Side-chain changes in an antibody Fv against the MsrB domain

Target, the MsrB domain of peptide methionine sulfoxide reductase MsrA/MsrB from Streptococcus pyogenes serotype M3: ATEIKAKLSADEYRVTQKNETEKAFSNRYWDSFDAGIYVDVVTGEPLFSSKDKFESGCGWPSFSRPISPDVVRYKEDKSFNMTRTEVRSRSGNSHLGHVFTDGPKDQGGLRYCINSLSITFIPK

Starting Fv: VH: QVQLVQSGAEVKKPGASVKVSCKAFGYTFINSIIHWVRQAPGQGLEWVGWILVDSGITRYAQKFQGRVTMTRDTSISTAYMELSRLRSDDTAVYYCARNHEDGPLYMESWGQGTMVTVSS VL: DIQMTQSPSSVSASVGDRVTIACQASQYISNTLNWYQQRPGKAPQLLIYAADYLHSGVPSRFSGSGSGTDFTLTINSLQPEDFATYYCQQSKGGVLTFGGGTKLEIK

In silico complex, binder last:
């Protein structure tokens, strides 16, 4: 906890470690479609590929699937009188965001709605 | 359940401003986006803009930039749209509509509409 | 500045008919396309979101399809309550645009 706190910016720490959600339509990657991969901001483990990023019309970066099924973990989230599925990184146990079942059907029907502060982009 | 109740009809002269309110019931107001959409008599729907209730961040249609201001008061679960320098072609029913902030942008629940008439 | 072209502007049909309504975007919008129904004198109501997902409580005779630039709304076996005006709406990049509407009238 102390080492992670020293490594991350205050905003990165609050999002990844304290489960805060960054602001919609005002975050680093919501409208970016450059080629590359998105890694865990805490550990550097690859989490998402730009090939799976899609325009969802929501205010955060959206992916149809993780780069591998085993890099993420899932937890029920009942905050704000809603039931959602939280997505966490396996390697950093970082809060990443939530997964929804309204994604493109031809890509599996899932939408991983991910905080930009939980990931770092590595260009191709 | 979810209900959006708008302020009453307004009659204004050209050059004036109007401020329409939209009070939310039956859901957590802070977790939403409020859209404003207008419809001139006999015409189609026209998106005016939205406000993110939590942060106050706004996005406006280019046509309304410089004339529209959207605000909210979270203590009374109320969103506002103010349109200035009114013209006769601003005559329309103005709707507010709710969108959940963490999903795609769509207008799930709508207010009853507020008729704004601009005439000399 | 994404323009949405909706066709036809009106259509006459009978109860029991199958109707399709088209919506075309001026540029690629992925699946960021929604459909609304507006009955006379009423506020619009959401029918379809994300191109082909049926909103809760909407009858299964409604369906959406398409991706990219070309989208359709299909109504199978029209019912009397389906005679209304239908709008598509795109939301790419957080800026929204409605189509011009399609008025569905009883024949």
């Amino acid at each position: 906890a102390t080492e992670i706190k020293a490594k991350l910016s205050a905003d990165e720490y609050r999002v990844t470690q304290k489960n805060e959600t960054e602001k919609a339509f005002s975050n680093r990657y919501w409208d970016s479609f450059d080629a590359g991969i998105y890694v865990d901001v805490v550990t550097g483990e690859p989490l998402f590929s730009s090939k799976d990023k899609f325009e969802s019309g929501c205010g955060w970066p959206s992916f149809s699937r993780p780069i591998s099924p085993d890099v993420v973990r899932y937890k029920e989230d009942k905050s704000f009188n809603m039931t959602r599925t939280e997505v966490r990184s396996r390697s950093g146990n970082s809060h990443l965001g939530h997964v929804f079942t309204d994604g493109p059907k031809d890509q599996g029907g899932l939408r991983y709605c991910i905080n930009s502060l939980s990931i770092t982009f590595i260009p191709k | 359940q979810v209900q959006l109740v708008q302020s009453g009809a307004e009659v204004k002269k050209p050059g004036a401003s109007v401020k329409v309110s939209c009070k939310a019931f039956g859901y957590t107001f802070i977790n939403s986006i409020i859209h404003w959409v207008r419809q001139a008599p006999g015409q189609g729907l026209e998106w005016v803009g939205w406000i993110l209730v939590d942060s106050g961040i706004t996005r406006y249609a280019q046509k309304f930039q410089g004339r529209v201001t959207m605000t909210r008061d979270t203590s009374i679960s109320t969103a506002y749209m103010e349109l200035s320098r009114l013209r006769s072609d601003d005559t329309a029913v103005y709707y507010c509509a709710r969108n959940h902030e963490d999903g795609p942008l769509y207008m799930e629940s709508w207010g009853q509409g507020t008729m704004v008439t601009v005439s000399s | 500045d994404i323009q949405m072209t909706q066709s036809p502007s009106s259509v006459s049909a009978s109860v029991g008919d199958r109707v399709t309504i088209a919506c075309q975007a001026s540029q690629y919008i992925s699946n960021t396309l929604n459909w609304y129904q507006q009955r006379p004198g009423k506020a619009p109501q959401l029918l379809i979101y994300a191109a082909d997902y049926l909103h809760s409580g909407v009858p299964s005779r409604f369906s959406g399809s398409g991706s990219g630039t070309d989208f359709t709304l299909t109504i199978n076996s029209l019912q009397p309550e389906d005679f209304a005006t239908y709008y598509c709406q795109q939301s790419k990049g957080g800026v929204l645009t409605f189509g011009g509407g399609t008025k569905l009238e009883i024949k």

Antibody residues carry H: (heavy) or L: (light), target residues have no prefix, and numbering is sequential along each chain. All structures and binding effects here are computed rather than measured.

The site consists mostly of loops. It offers aromatic surfaces at Phe25, Trp60 and Phe100, positive charges at Lys23, Arg84, Lys105 and Arg111, and negative charges at Glu55 and Asp102. Each candidate is compared with the parent sequence, the best design up to that point.

1. What does H:E101F/H:P104E do in CDR-H3? Prediction: The pair is very harmful. In the parent sequence, H:Glu101 grazes Trp60 and H:Pro104 rests against Asp102 and Arg111. Glutamate could loosen the loop or repel Asp102, but the candidate has no reliable placement from which to judge.

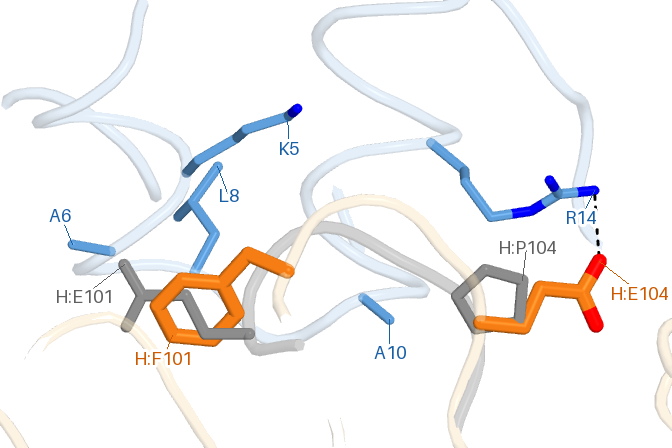
H:E101F/H:P104E near Lys5, Leu8 and Arg14, with the old binder overlaid on the new pose (old side chains gray, new orange, target blue). Here and below, any dashes link polar atoms that lie close in one sampled model; the description keeps to bonds found in a majority of the models.

2. How does H:E101W/L:S91K fare? Prediction: It is harmless, but no improvement. H:Trp101 lies against Phe80, Met82 and Arg84, and L:Lys91 hydrogen-bonds to the Ser56 backbone, where both predecessors made only glancing contact. Losses elsewhere, including the salt bridge from H:Asp102 to Arg84, may cancel these gains.

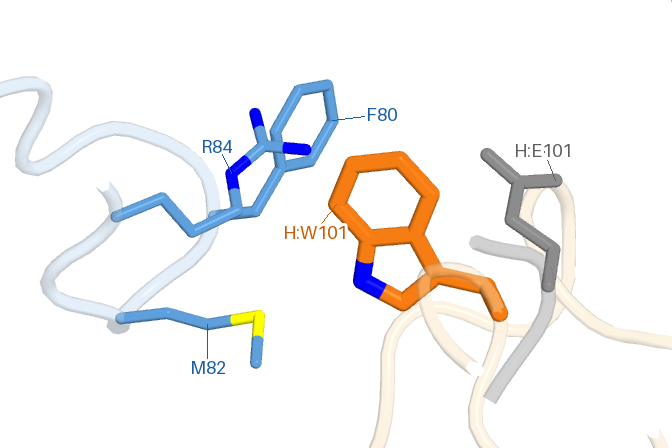
H:E101W beside Phe80, Met82 and Arg84.

3. What follows from H:L52V/H:I57L in CDR-H2? Prediction: This is helpful and becomes the parent sequence. The shorter H:Val52 gives up packing against Ala24, while H:Leu57 settles against Phe25, where isoleucine only skimmed neighbouring residues. Covering that hydrophobic ring plausibly helps, though neither change is tested alone.

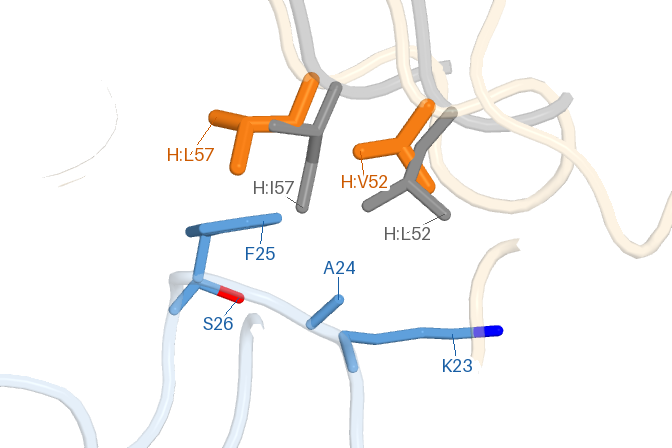
H:L52V/H:I57L with Lys23, Ala24, Phe25 and Ser26.

4. Does L:N31T/L:D52S matter? Prediction: The changes are harmless, and the parent sequence stays. In CDR-L1, L:Thr31 loses only marginal contacts. In CDR-L2, L:Ser52 trades the salt bridge to Lys105 for a hydrogen bond while retaining the backbone bond and packing, suggesting that the charge is dispensable.

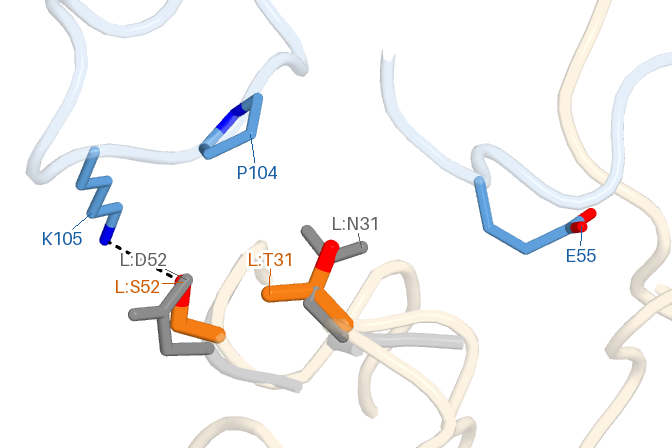
L:N31T/L:D52S with Glu55, Pro104 and Lys105.

5. What about H:P104H/L:G93N? Prediction: The combination is strongly harmful. Beforehand, H:Pro104 sits lightly against Ser56 through Cys58, and the backbone of L:Gly93 in CDR-L3 bonds to Glu55. Larger residues might crowd or reshape these loops, but the new complex is too uncertain to tell.

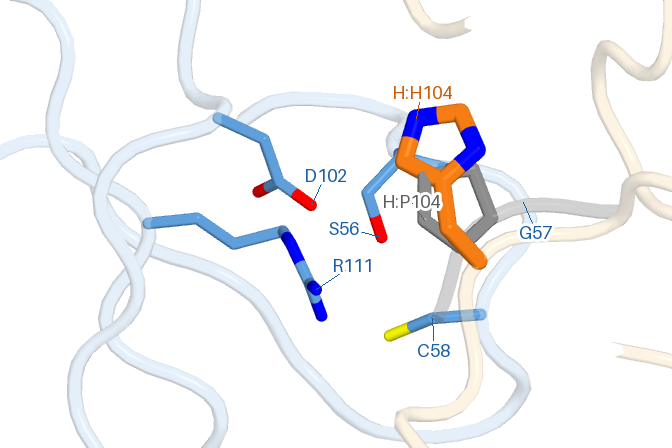
H:P104H among Ser56, Gly57, Cys58, Asp102 and Arg111.

6. How does H:S55Q/L:Y53T compare? Prediction: It is harmful. H:Gln55 keeps serine's contact with Lys23 and adds hydrogen bonds to Ala24 and Ser26. However, L:Tyr53 lies across Asp102, Gly103 and Lys105 and bonds to that loop's backbone, whereas threonine hardly reaches it. Losing the ring and its hydroxyl probably outweighs the new bonds.

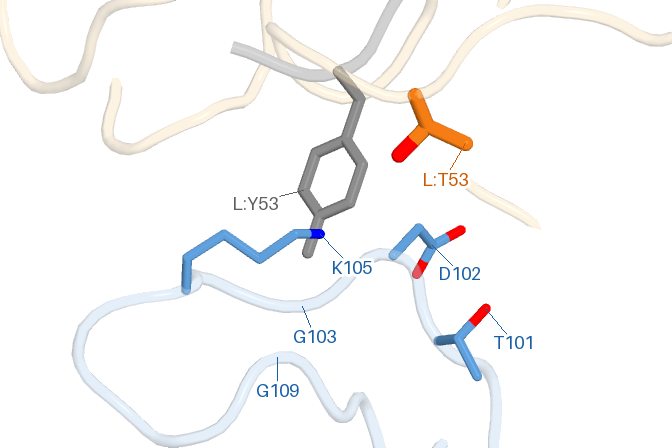
L:Y53T facing Thr101, Asp102, Gly103 and Lys105.

7. What is the effect of H:D102E/L:D52S? Prediction: The pair is slightly helpful, and both changes carry forward. H:Glu102 preserves the Arg84 salt bridge and the backbone bond to Arg111, and adds packing against Trp60 and Arg84. L:Ser52 holds Lys105 without a salt bridge. Glutamate's extra methylene may supply the small gain.

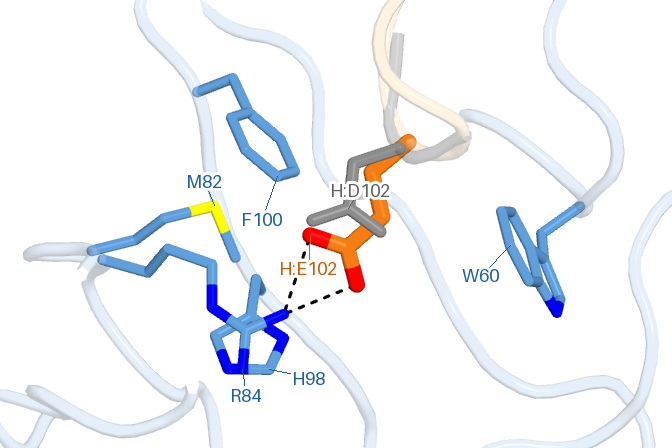
H:D102E with Trp60, Arg84 and Phe100.

8. What does L:N31T do alone? Prediction: It is harmless and is not adopted here. Asparagine only brushes Glu55 and Asp102 through Pro104, and threonine makes no lasting contact, as suits a peripheral position.

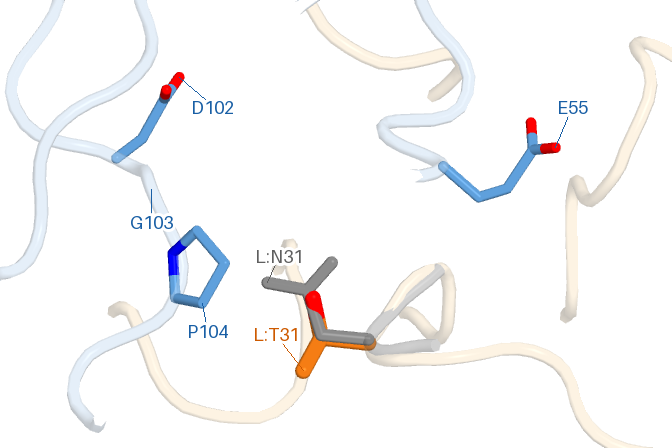
L:N31T near Glu55, Asp102, Gly103 and Pro104.

9. How does H:T28N/H:H100N/H:G103K/L:N31T fare? Prediction: The set is helpful, and all four enter the parent sequence. H:Asn100 loses histidine's packing against Met82, H:Lys103 adds faint contact with Phe100 and Asp102, and neither H:Asn28 nor L:Thr31 steadily touches the target. Lysine might complement the charge of Asp102, but the contacts do not explain the gain.

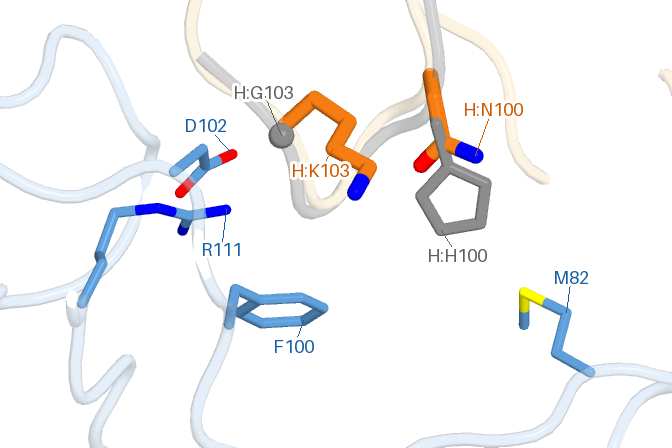
H:H100N/H:G103K with Met82, Phe100, Asp102 and Arg111.

10. What comes of H:E102W/H:K103G/H:M107F/L:V95L? Prediction: Together they are harmful. H:Trp102 spreads over Phe80, Met82, Arg84 and Phe100 but cannot form glutamate's salt bridge, and H:Gly103 no longer reaches Asp102. The other two positions remain out of steady contact. Added aromatic surface may be a poor exchange for the two charges.

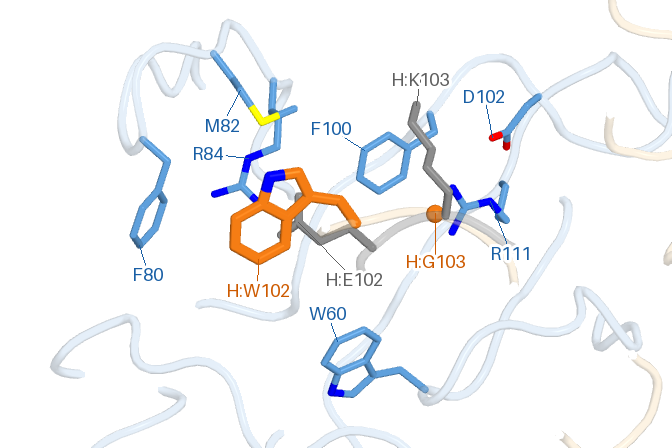
H:E102W/H:K103G with Phe80, Met82, Arg84, Phe100 and Asp102.

11. Does H:Y106Q in CDR-H3 make a difference? Prediction: The change is helpful and is kept. Neither tyrosine nor glutamine steadily contacts the target, although the framework residue L:Tyr49 now meets Asp102. The benefit may be indirect, perhaps through how the loop sits.

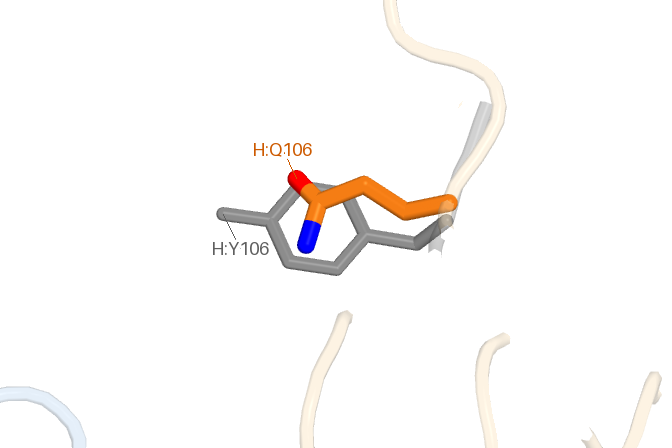
H:Y106Q, with no target residue near enough to draw.

12. What happens with H:N28T/H:V52N/H:E102D/H:K103G? Prediction: This is very harmful. H:Thr28 gains a hydrogen bond to Asn81, and H:Asp102 still pairs with Arg84 but loses the backbone bond to Arg111. H:Asn52 and H:Gly103 touch lightly, like their predecessors. Elsewhere, H:Leu57 leaves Phe25 and H:Asp54 loses its salt bridge to Lys23, so the damage may span two loops.

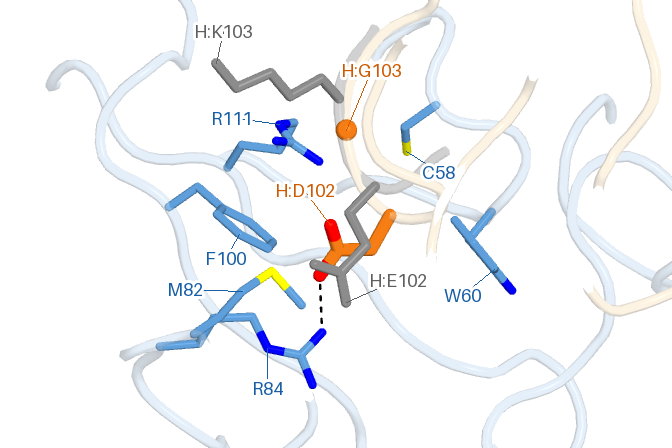
H:E102D/H:K103G with Trp60, Arg84 and Arg111.

13. What does L:K92R do in CDR-L3? Prediction: It is harmless, leaving the parent sequence in place. Both long, positive side chains rest against Glu55, and either appears to suit this acidic neighbour.

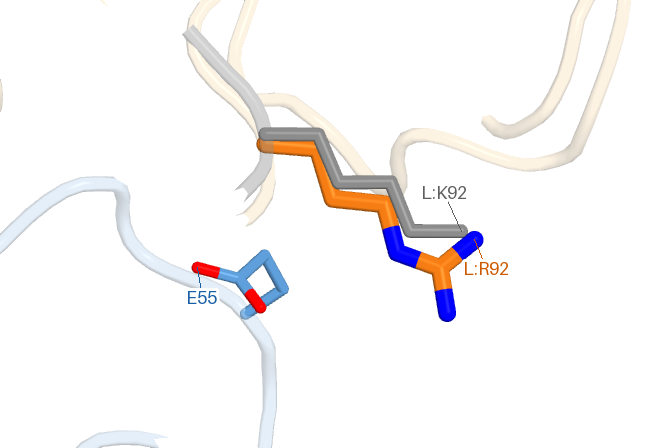
L:K92R beside Glu55.

14. How does H:L105V/L:Y53Q compare? Prediction: The pair is severely harmful. H:Val105 keeps the backbone bond to Gly57 but loses leucine's packing against Phe25. L:Gln53 only grazes the loop that tyrosine covers, and neighbouring L:Ser52 lets go of Lys105. Either change could be responsible, though candidate 6 also points to the tyrosine.

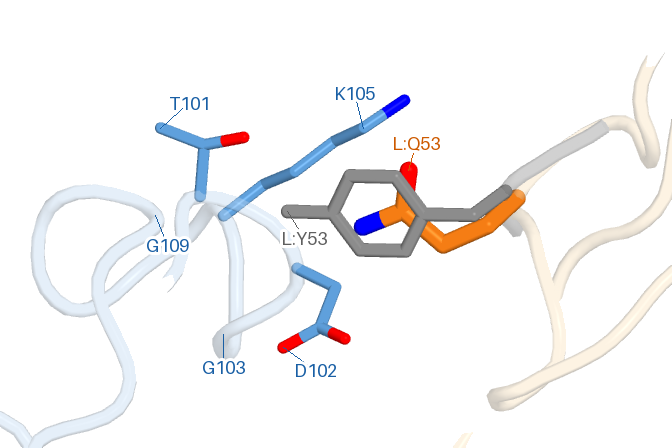
L:Y53Q facing Asp102, Gly103 and Lys105.

15. What results from H:L57Y/H:R59Y/H:P104W/L:G94F? Prediction: The set is very harmful. In the parent sequence, H:Leu57 covers Phe25, H:Arg59 and L:Gly94 skim Trp30, and H:Pro104 lies near Gly57. Four aromatic replacements may be too bulky, but the modelled placement is too unreliable to show this.

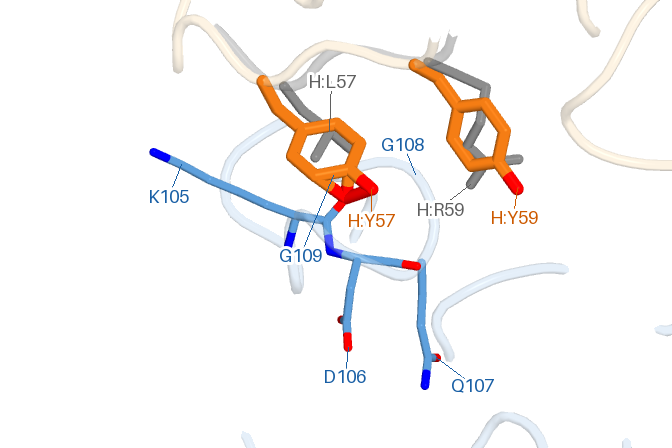
H:L57Y/H:R59Y near Lys105 through Gly109, with the old binder overlaid on the new pose.

The best design overall is candidate 11: VH: QVQLVQSGAEVKKPGASVKVSCKAFGYNFINSIIHWVRQAPGQGLEWVGWIVVDSGLTRYAQKFQGRVTMTRDTSISTAYMELSRLRSDDTAVYYCARNNEEKPLQMESWGQGTMVTVSS VL: DIQMTQSPSSVSASVGDRVTIACQASQYISTTLNWYQQRPGKAPQLLIYAASYLHSGVPSRFSGSGSGTDFTLTINSLQPEDFATYYCQQSKGGVLTFGGGTKLEIK

It carries H:T28N/H:L52V/H:I57L/H:H100N/H:D102E/H:G103K/H:Y106Q and L:N31T/L:D52S. Together these changes are predicted to be very helpful relative to the start, with moderate confidence in the interface.

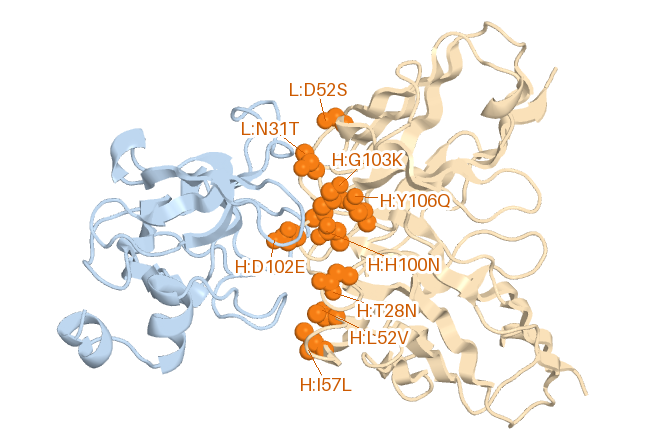
The final complex, target pale blue and binder pale orange, with changed side chains as orange spheres.

The predictions favor hydrophobic cover for Phe25, supplied by H:Ile33, H:Trp50, H:Leu57 and H:Leu105. They favor an acid facing Arg84, with H:Glu102 also bonding through its backbone to Arg111, and the ring and hydroxyl of L:Tyr53 along Asp102, Gly103 and Lys105. Around these, H:Asp54 pairs with Lys23, H:Glu101 meets Trp60, and Glu55 is met by the L:Gly93 backbone and a lysine or arginine at L:92. H:Gln106 is preferred to tyrosine without steady contact, while H:Lys103 is supported only in combination.

They disfavor candidates that replace H:Pro104 or L:Tyr53, uncover Phe25, or give up the Arg84 salt bridge for bulk and other changes, though each warning rests on several changes made together. Extra contacts alone are not enough to improve predicted binding.